# Designing a minibinder for a Bacteroidota NlpC/P60 protein

The target is an NlpC/P60 domain-containing protein from Bacteroidota.

Target sequence, possibly a single domain: MGTSNNSDISIHNGITMNPVDRVKDKEAAKINPTEGNTLQKKYASMLGVLPNMLHNFSLYQFIDEWYGVRYRYGGTDKSGIDCSAFVQRLYEQVFGTDVVRTAFEQFQSVDLMKNINNLREGDLVFFRIHRKRISHVGIYLVNNFFVHASLSQGVMISNLNEDYWQRFFAGAGRVMHDNG

Starting binder sequence: QIDLSDDEFTKKMEIAFLEFLDELKEAKKNGASKEFLKKLMRKGLKALKKKFPGFDEDDAAFVKYEFRLVLR

In silico complex, binder last:
């Protein structure tokens, strides 16, 4: 959380070397209260919740920056990204946590939930679309919405209550946070 | 028949589908009608079923869902 000052109400403590790179990473979204309200309103409308329920501004700034980035098998950046690499980029940028590369490995690495009613922002949701293996992953937001990289639309928000996602749902889990 | 592993099947099928999606997206970008896109989708679905003997109802649901997203 930053402290603002007169000459740069966008800047708070923690700026180090290249402002453009930092603005792109974590501090880009924080500073403008009007911009934050617009972002909250946009995603709250999309997620069917009140804007004051969206507290993680860096998360929604990340999602907004990446929204619509195309899918590419094996892709790891904005020129094209796959579902599990999107989880990696989001966790790295928003939560400061490294996660393993593939959806199957991610599934094996999380604390699997017994009760999906316990889903919280940031939890991973997994799907077994192709046969018996975990083949798709997304990040839970709120109100049964999750963000993921789809093959046809790229990075997008979808809802777990759709029959399609229900059909293929394979489980949900919480990333283990012993940064070790 | 030689069975592909689930990973090999999924990878090959997704690659083929991504090539087909590029065709659909290009047609949409060039102003193709919804009717034309549906025709392409039907052709693509038939081609995938022919190319991949293990292609099943779950694979078809996947292809149809992703196609519906393109039509939106």

All structures and binding outcomes here are computed predictions, not measurements.

## Candidate 1: E57Y + D59E

E57Y + D59E greatly reduces predicted binding. In helix 3 of the starting binder, D59 hydrogen-bonds to target H130 and forms a salt bridge with target R131, while E57 only grazes target R167. The candidate cannot be placed reliably on the target. A longer acid at 59 may fit poorly, but the tyrosine could also be responsible.

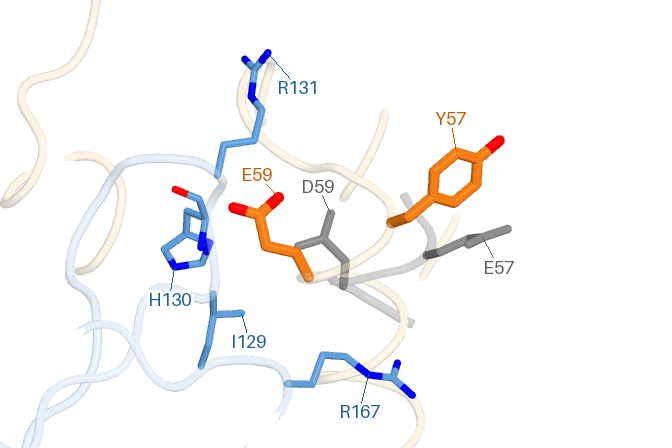
D59E and E57Y, with old side chains in gray, new ones in orange, and target H130, R131 and R167 in blue. Here and below, any dashes link polar atoms that lie close in one sampled model; the discussion ignores those that don't recur across predictions.

## Candidate 2: E14V + Y65V

With E14V + Y65V, predicted binding is sharply reduced. In the parent sequence, E14 in helix 1 hydrogen-bonds to target H130, and Y65 in helix 3 lies against target E162, Y164 and W165, hydrogen-bonding to the first and last. No dependable complex emerges, perhaps because valine is short, nonpolar and a modest helix former.

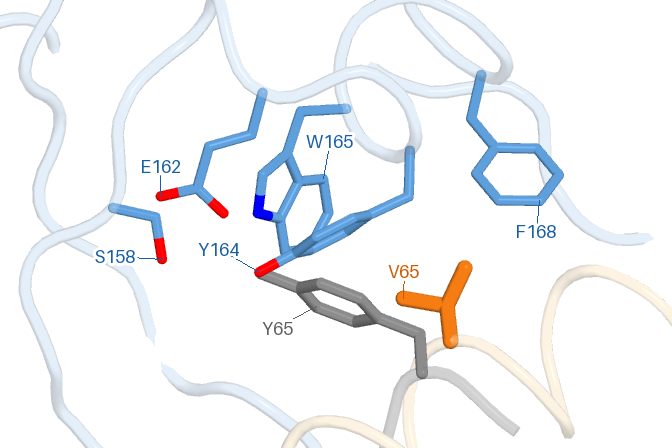
Y65V beside target E162, Y164 and W165.

## Candidate 3: F17W + D59H

Predicted binding is reduced by F17W + D59H. Tryptophan in helix 1 skims target L151, just as phenylalanine does. H59 rests against target H130 but makes neither of the aspartate's polar contacts, a plausible cost. Binder F9, L21 and K25 also lose packing along helix 1.

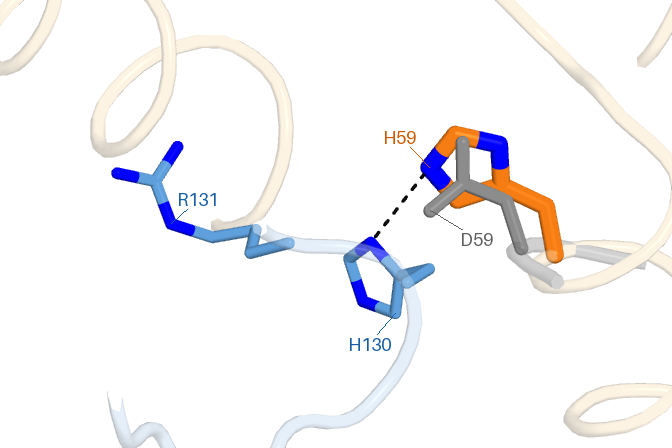
D59H with target H130 and R131.

## Candidate 4: L21R + E66A

The pair L21R + E66A reduces predicted binding. In helix 1, arginine trades leucine's packing against target L151 and S152 for a hydrogen bond to the S152 backbone. In helix 3, alanine gives up the hydrogen bonds between E66 and that serine, and binder K25 and L69 lose theirs to the same loop. The new bond probably cannot replace this network.

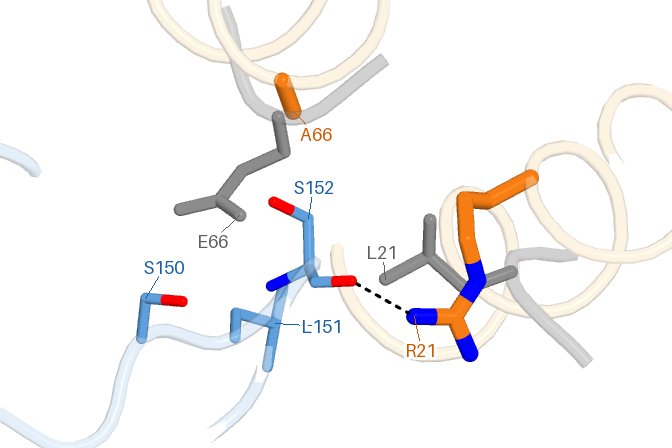
E66A and L21R around target L151 and S152.

## Candidate 5: T10P + F55V + A61S

T10P + F55V + A61S leaves predicted binding greatly reduced. In the parent sequence, T10 meets target H130, loop residue F55 brushes target R131, and A61 sits against target F168. Proline may distort helix 1, but without a trustworthy model of the complex the cause stays open.

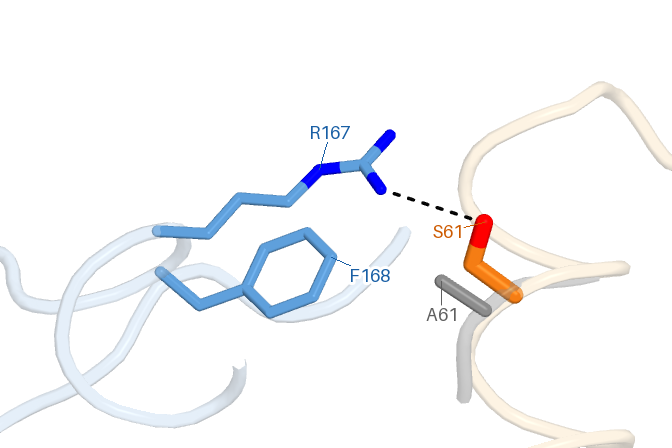
A61S next to target R167 and F168.

## Candidate 6: S5G + L18Q

With S5G + L18Q, predicted binding is greatly improved. Q18 in helix 1 keeps leucine's contact with target L151 and adds a hydrogen bond to the backbone of target Y71. In the N-terminal loop, where S5 has no stable partner, the G5 backbone hydrogen-bonds to target R133, and neighboring L4 now reaches target R101.

Glycine's flexibility, glutamine's amide or both may help. The gain comes even though binder G54 and D59 lose polar contacts with target R131. This candidate becomes the parent sequence.

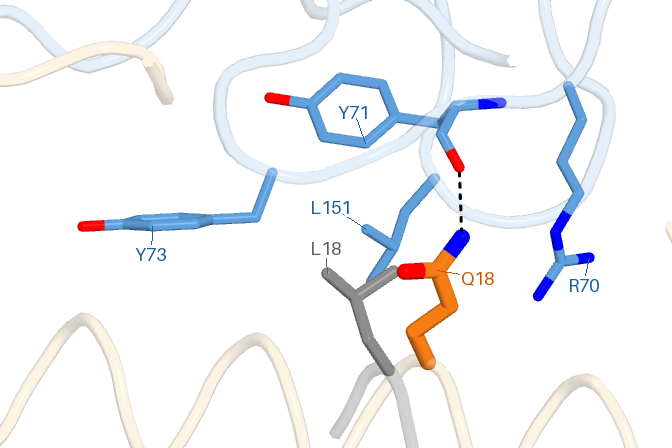
L18Q among target R70, Y71, Y73 and L151.

## Candidate 7: A61L + L69V + R72E

A61L + L69V + R72E strongly reduces predicted binding. In helix 3, L61 touches target R167 as well as F168, while the shorter V69 keeps target Q153 but loses M156. Reversing the charge of the binder's terminal R72 removes its salt bridge with target E162, and Q18 loses its bond to target Y71. These losses may outweigh the added packing.

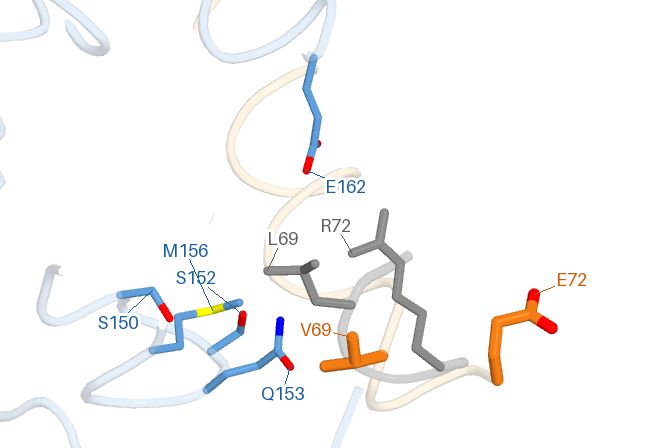
L69V and R72E near target Q153, M156 and E162.

## Candidate 8: Q1A + K25H + L69H

Predicted binding is much reduced with Q1A + K25H + L69H. The parent's Q1 has only marginal contacts, whereas K25 hydrogen-bonds to the backbone of target S152 and L69 covers target Q153 and M156. The histidines are therefore the likelier causes, although the candidate's placement is too uncertain to tell.

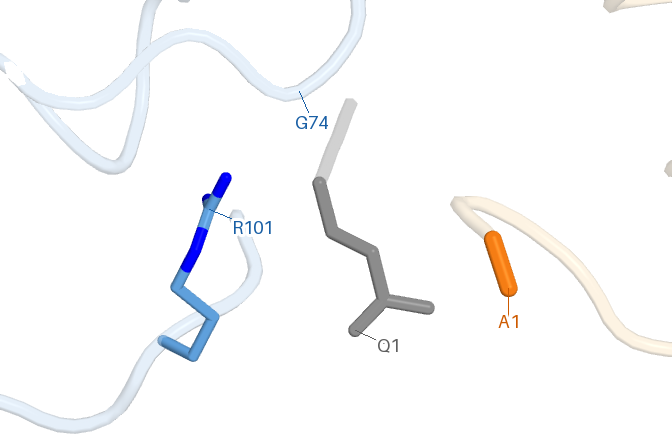
Q1A, overlaid on the earlier design's pose, with target G74 and R101.

## Candidate 9: Q18R + A61S + R72Y

Q18R + A61S + R72Y brings a large reduction in predicted binding. R18 preserves the glutamine's contacts but puts positive charge near target R70, whose salt bridge with binder D22 disappears. Y72 forfeits the bridge to target E162. S61 gains a hydrogen bond to target R167, apparently too little to offset the poorer charge pairing.

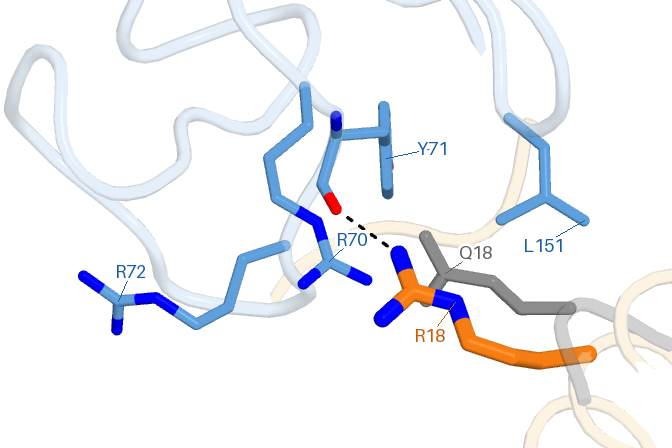
Q18R beside target R70, Y71 and L151.

## Candidate 10: G5M + F17G

For G5M + F17G, predicted binding is greatly reduced. M5 lacks the backbone bond to target R133, G17 loses a faint contact with target L151, and binder L21 slips off target S152. Glycine may suit the loop yet destabilize helix 1, though the two effects cannot be separated.

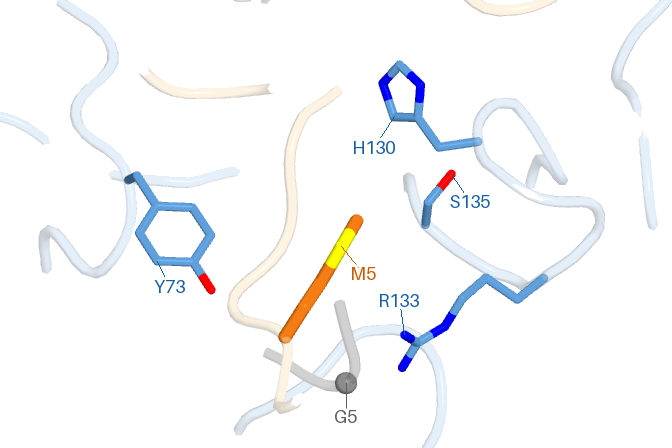
G5M with target Y73, H130 and R133.

## Candidate 11: L21V + Y65H

L21V + Y65H improves predicted binding. V21 still contacts target L151 and S152. H65 stays against target Y164 and W165 without the tyrosine's hydrogen bonds, suggesting that a ring can suffice here.

Neither site explains the gain directly. It may come from small shifts elsewhere: binder F17 now packs against target L151, Q18 bonds to that residue's backbone, and G54 regains its bond to target R131. Both substitutions enter the parent sequence.

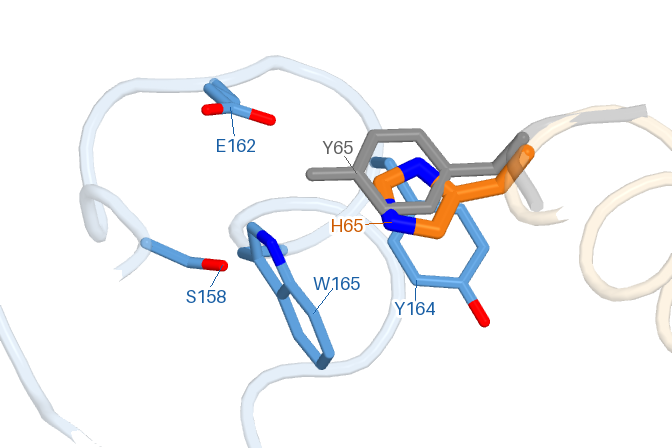
Y65H facing target E162, Y164 and W165.

## Candidate 12: Q18L + H65Y

Restoring two starting residues with Q18L + H65Y reduces predicted binding. Y65 recovers its hydrogen bonds to target E162 and W165. L18 touches target L151 but cannot bond to its backbone, and V21 loses contact with that leucine. A looser hold on this loop is a possible explanation.

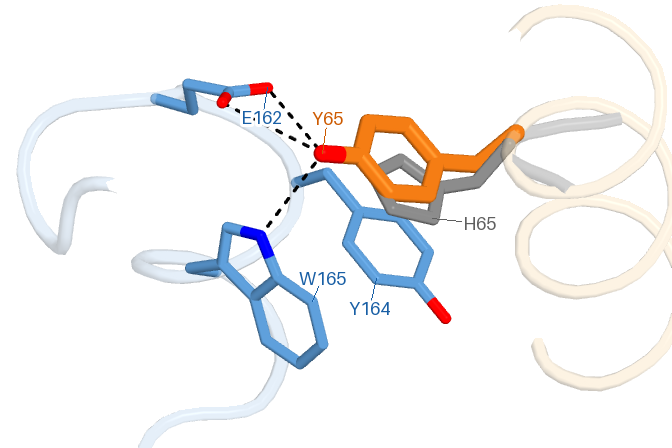
H65Y alongside target E162, Y164 and W165.

## Candidate 13: T10I + E14H + R72Q

Predicted binding is improved by T10I + E14H + R72Q. I10 keeps the contact with target H130. H14 retains a hydrogen bond to H130, and its ring packs against target Y73, H130 and L151, where glutamate packs only against L151. Q72 gives up just a glancing contact with target M156.

Binder D6 and D7 also gain salt bridges with target R131 and R133, respectively. Closer engagement of helix 1 plausibly outweighs hydrogen bonds lost at Q18 and L69. All three substitutions are carried forward.

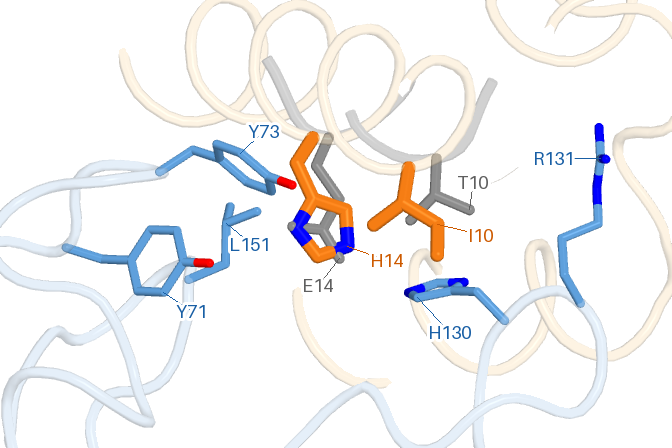
E14H and T10I near target Y73, H130 and L151.

## Candidate 14: M13L + P53A + R68G

M13L + P53A + R68G leaves predicted binding essentially unchanged. In helix 1, L13 makes less contact with target H130 than methionine does, while the loop backbone at A53 gains a hydrogen bond to target R131 and H14 gains one to target Y71. Position 68 has no lasting contact either way. The effects may cancel, and the parent sequence stays.

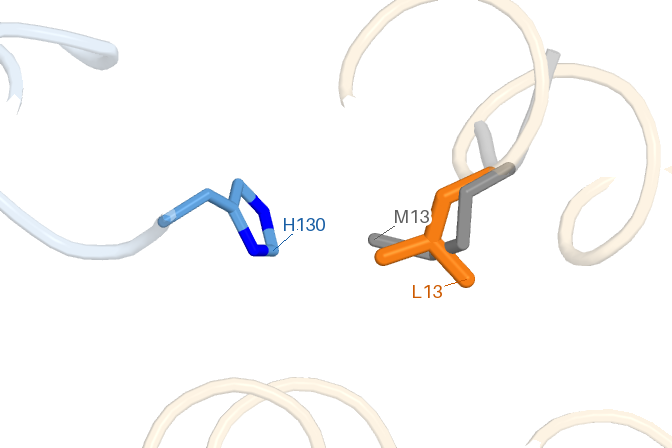
M13L next to target H130.

## Candidate 15: Q18A + P53A + H65Y

With Q18A + P53A + H65Y, predicted binding is about the same. A18 loses target Y71 and most contact with target L151. Meanwhile, A53 bonds to target R131, and Y65 to target E162 and W165. These gains may compensate, so glutamine at 18 does not appear indispensable. The parent sequence is retained.

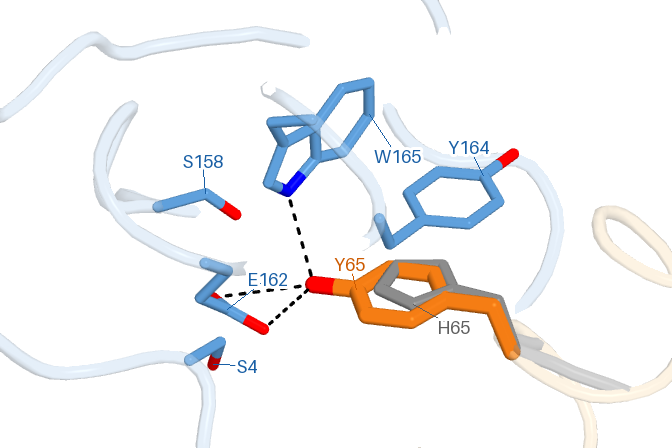
H65Y with target S158, E162, Y164 and W165.

## Candidate 16: D7W + F9Y + D59S

D7W + F9Y + D59S sharply reduces predicted binding. Early in helix 1, W7 replaces a salt bridge to target R133 with packing. Y9 still lies against target R131, and S59 still hydrogen-bonds to target H130. Most contacts survive, so removing two negative charges beside these arginines may account for the loss.

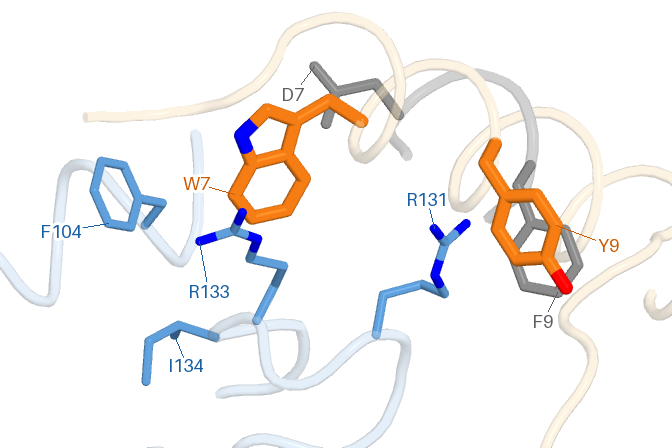
D7W and F9Y by target R131 and R133.

## Candidate 17: E66R + L69A

Predicted binding is greatly reduced with E66R + L69A, and no reliable binding arrangement is found. Arginine probably cannot reproduce the hydrogen bonds from E66 to target S152, and alanine is likely too short to span target Q153 and M156.

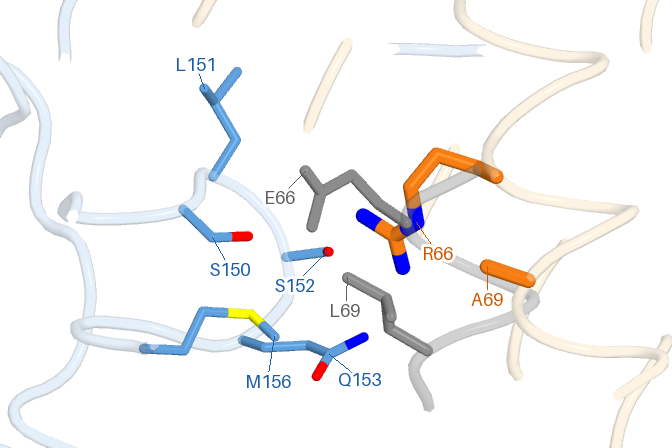
E66R and L69A near target S152, Q153 and M156.

## The final design

Candidate 13 is the best overall, with predicted binding greatly improved over the start and a confidently modelled interface. It carries S5G + T10I + E14H + L18Q + L21V + Y65H + R72Q.

Final sequence: QIDLGDDEFIKKMHIAFQEFVDELKEAKKNGASKEFLKKLMRKGLKALKKKFPGFDEDDAAFVKHEFRLVLQ

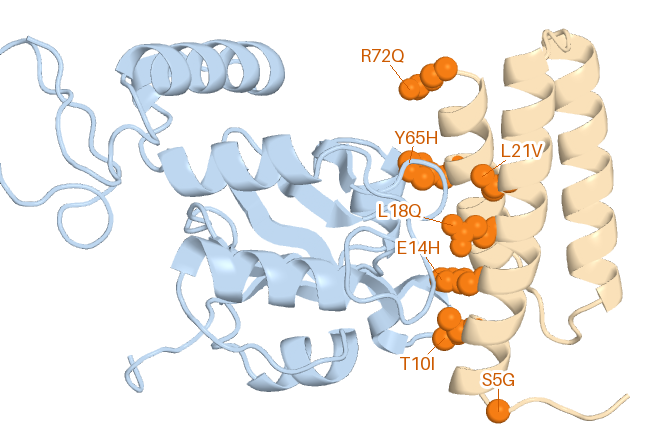
The final complex, with the target in pale blue, the binder in pale orange and side chains that differ from the start as orange spheres.

## What this target wants from a binder

Every candidate combines substitutions, so preferences at single positions are inferences.

Along helix 1, the predictions favor acids at 6 and 7 facing target R131 and R133, and at 22 facing target R70. Between them, they favor nonpolar side chains at 10, 13, 17 and 21 over target H130 and L151, with residues that both pack and hydrogen-bond, such as H14 and Q18. Glycine appears to suit position 5 in the preceding loop.

Along helix 3, the favored design keeps D58 for target R167, D59 for target H130 and E66 for target S152. Packing comes from a small A61 against target F168, F62 against target I129, H130 and L151, a histidine or tyrosine ring at 65 against target Y164, and L69 reaching target M156.

The predictions disfavor candidates that replace D59, E66 or L69, remove acids near the target's arginines, put positive charge at 18, or introduce proline or glycine into helix 1.